The target was the 4Fe-4S-binding domain of the Fe-S cluster biogenesis protein NfuA from Actinomycetes.

Target sequence: MTIDQAQLEQLKQTLQADDYRLDVDVQGDSADVAIVAGPDACEECLVPKPLMQSMLAPVLGVQPDSIRLTYPTDKA

Starting minibinder: NDIREIFEKIKDILERVFDKHKKYARFLIRFLDLLKEQNNEKFLETAAKIFKAIIEITGDEEIREAYKELEEILQ

This is the structural model for those sequences.
């Protein structure tokens, strides 16, 4: 199980440019990933969840379907 | 073989694929630009993985052709 820290940091920096924070918790063969919007974030600027999962999977060392991805638009 | 030229091709392709979602292209291009400045080999690898994911999601033939070009360069 190998996380690519360099690519993870690049993805975090890319999200921070649009005022998003990336919180990652890898649990064996699965991962919980939350994207948290700042006050100036543009929710329409996030790529579709399937694409985000596909980008994250090799970075986190898990399968795309094993990523529980939460976008800011998911909350009540 | 010129990394700058390759990046410009990738940028153009992403802008065309996401013409109605230009902010998606902007996000992907920004990420790849950061990698290009740090590590050319990692940049090429990551670009190929992104194109593969887009192919699987959309089935776009232009991305499929671009992925084959990247794969040849990585050999």

All structures and binding effects described here came from computation rather than measurement.

The first binder mutant was Phe18Tyr + Phe27Tyr + Arg30Asn + Ile54Val. Phe27 had nestled among the target's Leu11, Thr14, Leu15, Val47, Met52 and Met55, Arg30 had formed a salt bridge to its Asp18, and Ile54 and, marginally, Phe18 had touched its Leu51. The combination was predicted to be severely damaging. No reliable complex emerged, perhaps because a hydroxyl entered a greasy pocket while an ion pair was lost.

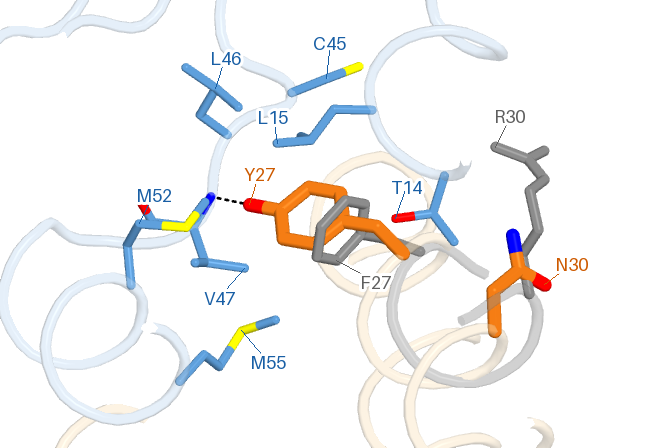
Phe27Tyr + Arg30Asn, with old side chains in gray, new ones in orange, and target residues including Thr14, Leu15 and Met55 in blue. In every panel, a dashed line is a polar contact in that particular model; a bond that most other predictions lack is treated as absent in the text.

Phe31Tyr + Leu34Lys changed the binder's second helix, where Phe31 had lain against target Gln10, Leu11, Thr14 and Met55, and Leu34 had only grazed Gln10, Gln13 and Thr14. This pair was expected to enhance affinity and became the parent. Tyr31 kept the ring contacts and added a hydrogen bond to target Gln7, while Lys34 settled against Gln10 and Gln13. Polar tips probably suited this glutamine-rich target helix, though neither mutation was tested alone.

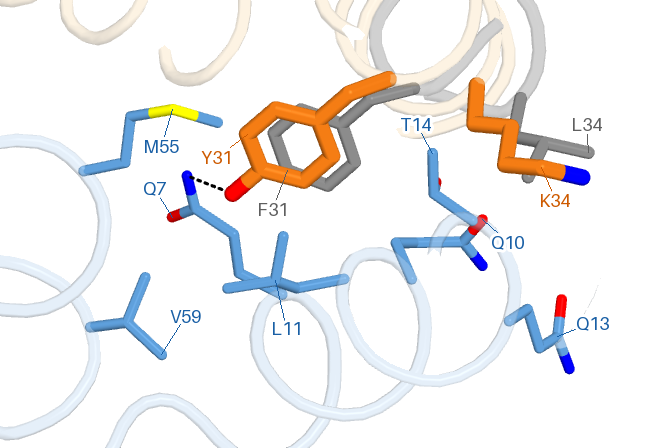
Phe31Tyr + Leu34Lys beside target Gln7, Gln10, Gln13 and Met55.

Next came Tyr24Phe + Arg26Leu + Arg30Met + Ile57Tyr. Tyr24 had covered the target loop from Leu46 to Pro48, both arginines had paired with target Asp18, and Ile57 had met target Pro50 and Leu51. Predicted affinity fell sharply, with no convincing binding mode. Stripping Asp18 of both its partners was one plausible cause.

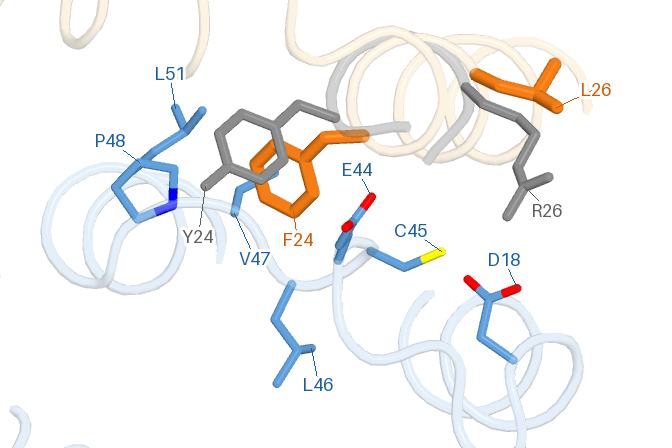
Tyr24Phe + Arg26Leu, superposed on the parent's pose, with target Asp18 and Glu44 through Pro48.

Lys23Trp replaced a lysine that had lain along target Cys42, Glu44 and Cys45. It was predicted to be damaging. The tryptophan went to target Pro48 and Leu51 instead, and binder Tyr24 exchanged its loop packing for a backbone hydrogen bond to target Cys45. The large ring apparently preferred a more hydrophobic spot, at its neighbor's expense.

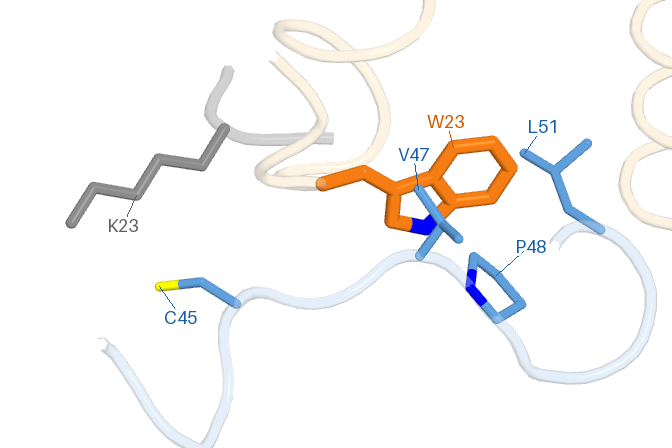
Lys23Trp near target Cys45, Pro48 and Leu51, with the parent superposed on the new pose.

In Leu35Lys + Ile57Val, the leucine had rested against target Gln7 and Gln10, and the isoleucine against Pro50 and Leu51. The mutations were expected to reduce affinity greatly, and the binder could not be placed reliably. A charge at position 35 may have disturbed local packing, but the shorter residue 57 could also have contributed.

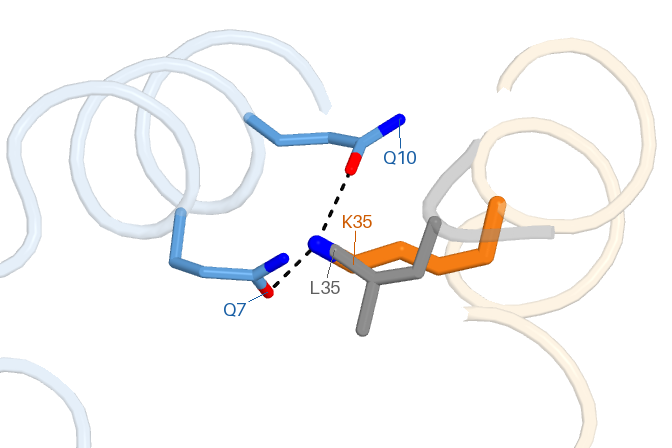
Leu35Lys with target Gln7 and Gln10.

Leu28Glu + Ile54Phe altered two residues that shared target Leu51, with Leu28 also reaching Val47 and Met55. The predicted effect was severely damaging, and no dependable complex was found. Burying a carboxylate among these hydrophobic groups would be costly, and the phenylalanine may have added crowding.

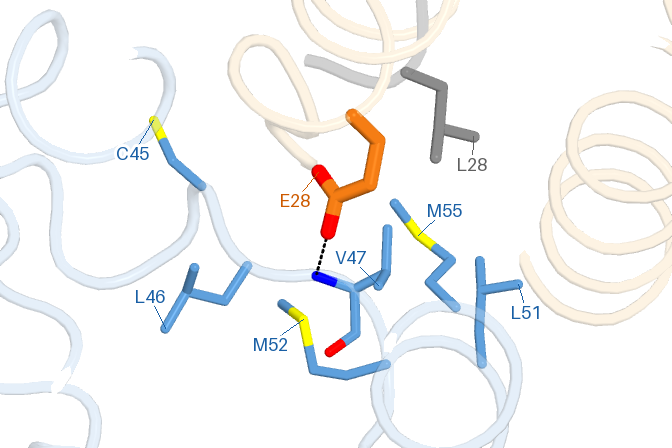
Leu28Glu among target Val47, Leu51, Met52 and Met55.

Gln38Ser + Ile57Met involved a hydrogen bond to target Gln10 and the contact with target Pro50 and Leu51, respectively. The pair was predicted to be tolerated, without a gain, and was not kept. Ser38 bonded to both Gln7 and Gln10 of the target, and Met57 extended to its Pro48. Losses elsewhere, including the bond from binder Tyr31 to Gln7, may have offset these additions.

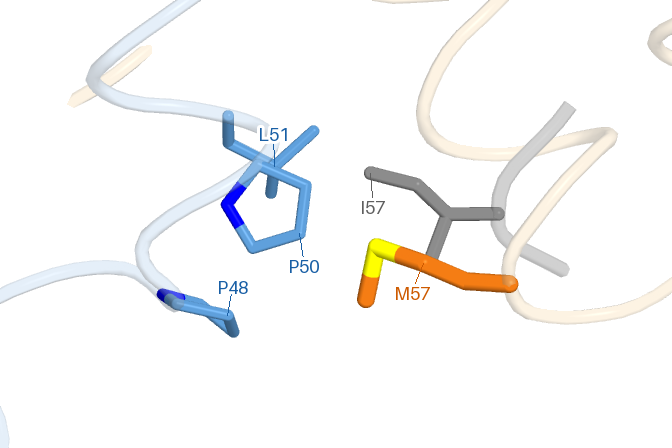
Ile57Met with target Pro48, Pro50 and Leu51.

Phe27Ala removed the ring that sat among target Thr14, Leu15, Val47, Met52 and Met55. This mutation alone was expected to reduce affinity drastically, leaving no credible docking. A methyl group could hardly fill the same space, so Phe27 appeared to be a central hydrophobic anchor.

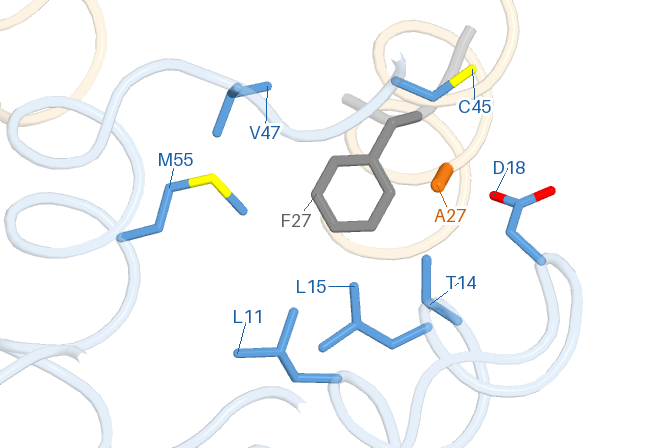
Phe27Ala amid target Leu11, Thr14, Leu15, Val47 and Met55.

Lys23Ile + Lys49Phe exchanged one lysine beside target Cys42, Glu44 and Cys45 and another, on the binder's third helix, beside target Pro58. The mutant was predicted to be damaging. Although Phe49 gained target Ser54 and Pro64, Ile23 moved to Pro48 and binder Tyr24 lost its loop packing. The resemblance to Lys23Trp suggested that hydrophobic residues here unsettled the fit to the loop.

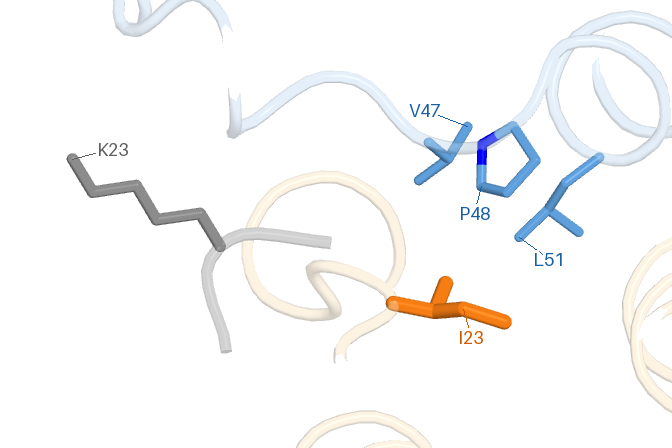
Lys23Ile near target Val47, Pro48 and Leu51, with the parent superposed on the new pose.

Tyr24His + Phe27Tyr + Arg30His + Tyr31Leu ran along the second helix, whose original residues had engaged, in order, the target's loop, its hydrophobic pocket, Asp18, and the surface around Gln7 and Leu11. A large loss of affinity was expected. With no trustworthy complex, the cause could not be assigned, although the anchor and a salt bridge had again been changed together.

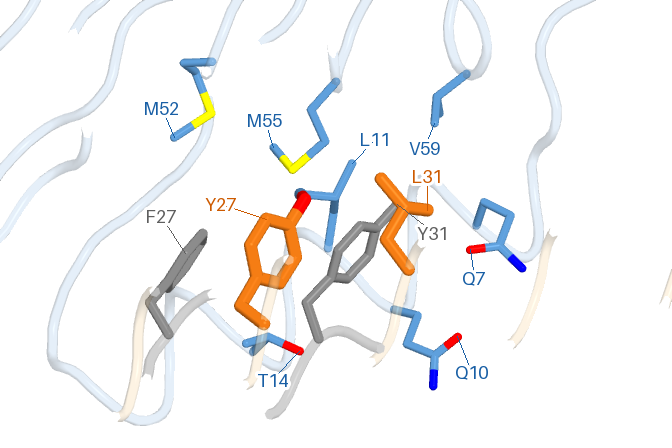
Phe27Tyr + Tyr31Leu with target Gln7, Leu11, Thr14, Met52 and Met55.

Tyr24Gln replaced the ring lying over target Leu46, Val47 and Pro48. It was predicted to be advantageous and was carried forward. Gln24 fitted against target Cys45, Leu46 and Val47 and hydrogen bonded to the Leu46 backbone, while binder Ile50 and Ala53 picked up target Leu51. A slender amide probably matched the loop's exposed main chain better than a ring had.

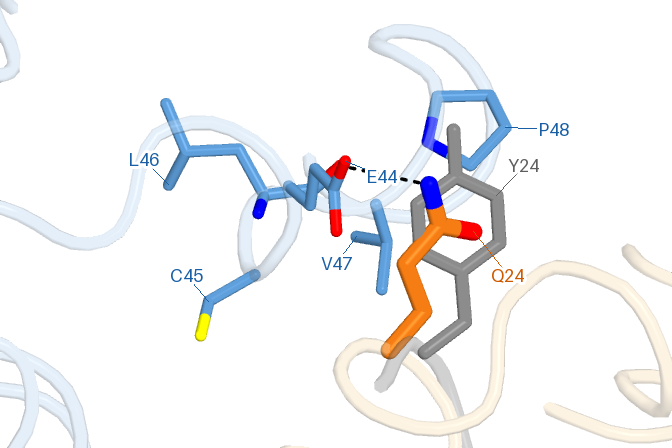
Tyr24Gln along target Glu44 through Pro48.

On this parent came Arg26Gln + Phe27Met + Arg30Lys + Leu35Met. The arginines had shared target Asp18, Phe27 had filled the pocket, and Leu35 had touched target Gln7 and Gln10. The set was expected to reduce affinity. Lys30 preserved its salt bridge, but Gln26 made no lasting contact, Met27 reached only target Val47, and Met35 only Gln7. An underfilled pocket was a likely contributor.

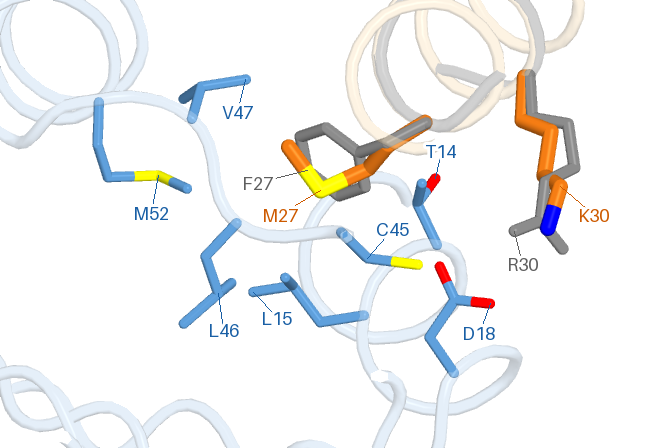
Phe27Met + Arg30Lys with target Thr14, Leu15, Asp18 and Val47.

Gln24Ser + Tyr31Ala + Lys49Arg + Ile50Leu changed the residues bonded to target Leu46 and Gln7, along with those touching its Pro58, Leu51 and Met55. Together they were predicted to be highly damaging. The binder shifted, Ala31 retained only target Met55, and binder Lys23 left the loop, although Ser24 bonded to the backbone of target Cys45 and Val47. Losing the broad Tyr31 ring may have let the binder slide.

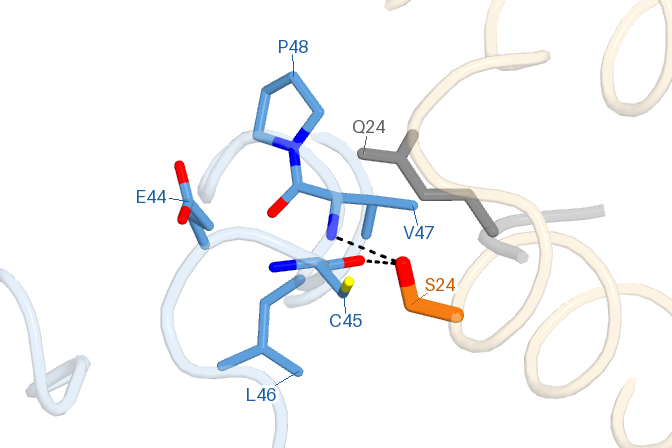
Gln24Ser beside target Glu44 through Pro48.

In Phe18Tyr + Gln24Leu + Leu28Met + Thr46Ser, Phe18 had brushed target Leu51, Leu28 had contacted Val47, Leu51 and Met55, and Gln24 and Thr46 had bonded to target Leu46 and Gln7. Affinity was expected to drop steeply, and no well-defined complex resulted. Leucine could not have made the glutamine's side-chain hydrogen bond, but its share of the loss remained unknown.

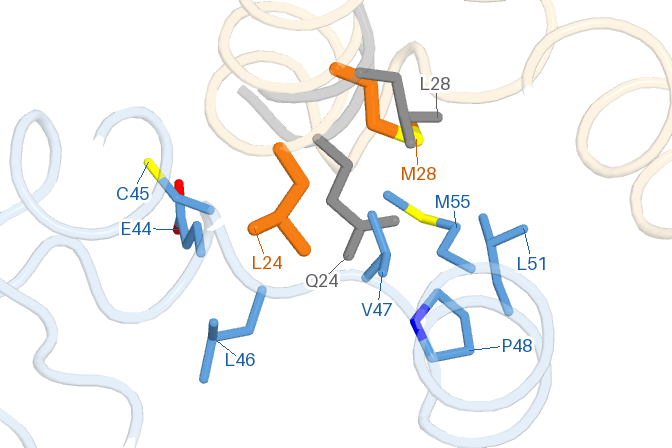
Gln24Leu + Leu28Met, superposed on the parent's pose, with target Leu46, Val47, Leu51 and Met55.

Ile10Val + Arg26Lys + Lys34Leu + Leu35Val combined a site away from the interface with the partners of target Asp18, Gln10 and Gln7. It was predicted to be tolerated, and the parent stayed. Lys26 let go of Asp18, while Leu34 touched target Gln10 and Val35 touched Gln7. The Arg26 bridge and the charge at 34 thus seemed dispensable here, perhaps helped by a new bond from binder Gln38 to Gln10.

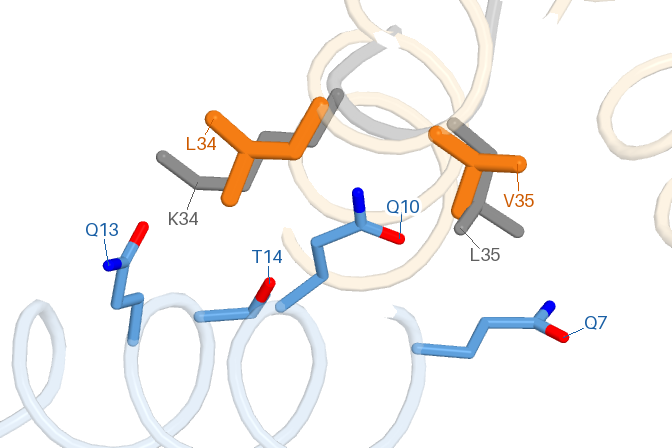
Lys34Leu + Leu35Val opposite target Gln7, Gln10, Gln13 and Thr14.

Phe27Leu + Leu28Ala shortened two neighbors that together had covered target Thr14, Leu15, Val47, Leu51, Met52 and Met55. The pair was expected to reduce affinity. Leu27 held only target Thr14, and Ala28 scarcely reached Val47 and Met55. This surface seemed to need bulk as well as hydrophobicity.

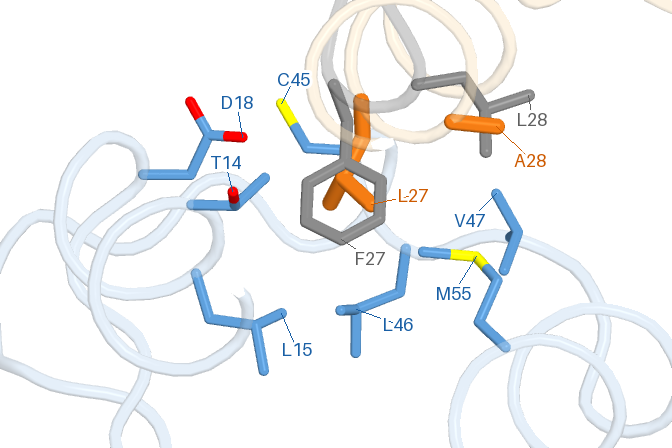
Phe27Leu + Leu28Ala with target Thr14, Leu15, Val47 and Met55.

Ile50Val + Ile57Val took one carbon from each of two third-helix residues, the first touching target Leu51 and Met55 and the second Pro50. The predicted effect was damaging. Both valines kept the same partners, and only binder Leu35 lost its touch on target Gln10, so the contacts did not readily explain the result.

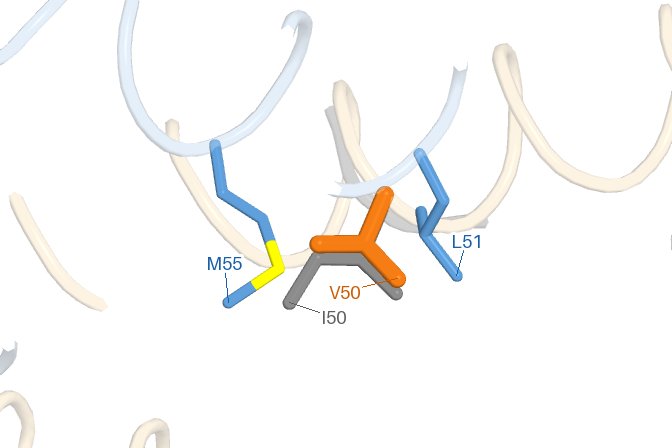
Ile50Val against target Leu51 and Met55.

Lys23Asp reversed the charge of the residue lying along target Cys42, Glu44 and Cys45. Reduced affinity was expected. Asp23 stayed with both cysteines but lost Glu44, consistent with a shorter reach and repulsion between carboxylates.

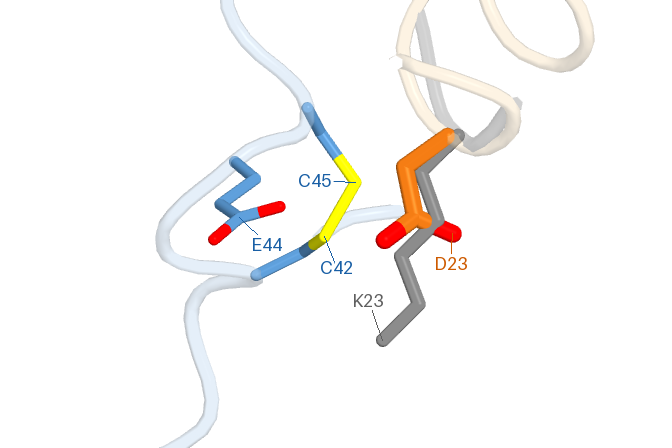
Lys23Asp with target Cys42, Glu44 and Cys45.

In Glu15Arg + Lys49Asn + Ala53Lys + Ile57Met, Glu15 had lacked a stable target partner, while the other three had touched target Pro58, Leu51 and Pro50, respectively. The combination was predicted to be advantageous and was retained. Asn49 hydrogen bonded to the side chain and backbone of target Ser54, Lys53 lay across target Pro50, Leu51 and Ser54, and Met57 reached Pro48, while Arg15 stayed out of contact. Fuller coverage by the third helix probably helped, though no single mutation could be credited.

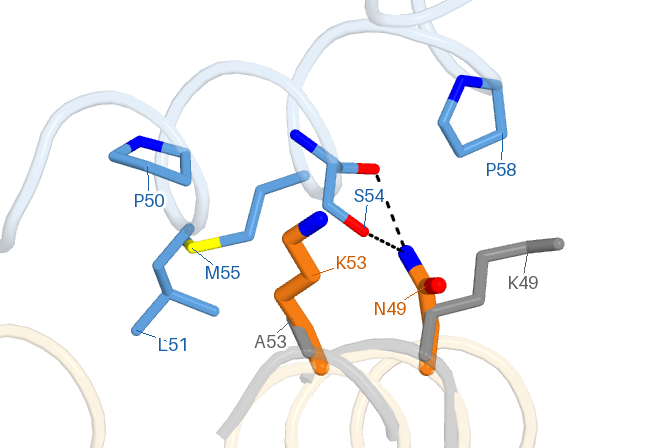
Ala53Lys + Lys49Asn with target Pro50, Leu51, Ser54 and Pro58.

That mutant was the best of the run, with a confidently modelled interface and a predicted affinity far above that of the start. It carried Glu15Arg + Tyr24Gln + Phe31Tyr + Leu34Lys + Lys49Asn + Ala53Lys + Ile57Met.

Final minibinder: NDIREIFEKIKDILRRVFDKHKKQARFLIRYLDKLKEQNNEKFLETAANIFKKIIEMTGDEEIREAYKELEEILQ

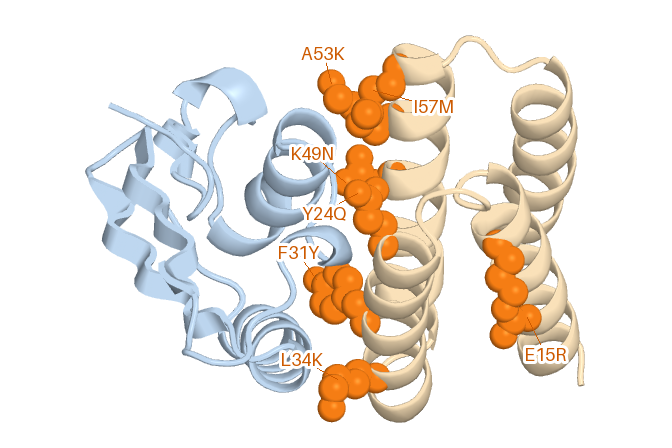
The whole final complex, with the target in pale blue, the binder in pale orange, and side chains that differ from the start as orange spheres.

Overall, the predictions favored a bulky hydrophobic center, with binder Phe27 against target Thr14, Leu15 and Met52, and binder Leu28 and Ile50 over target Leu51 and Met55. Beside it, Tyr31 offered both an aromatic face and a hydroxyl for target Gln7. The favored rim was more polar: lysine at 23 along the target's cysteine-bearing loop, glutamine at 24 for that loop's backbone, and a positive charge at 30 for target Asp18. On the third helix, the preferred group was a hydrogen-bonding residue at 49 for target Ser54, with long, flexible side chains at 53 and 57. Binder positions 26, 34 and 38 appeared more forgiving.

The predictions argued most directly against removing the Phe27 ring or putting tryptophan or aspartate at 23. With less certainty, because the mutations came in groups, they also disfavored a charge at 28 or 35, loss of the charge at 30, and smaller side chains at 28, 31 or 50.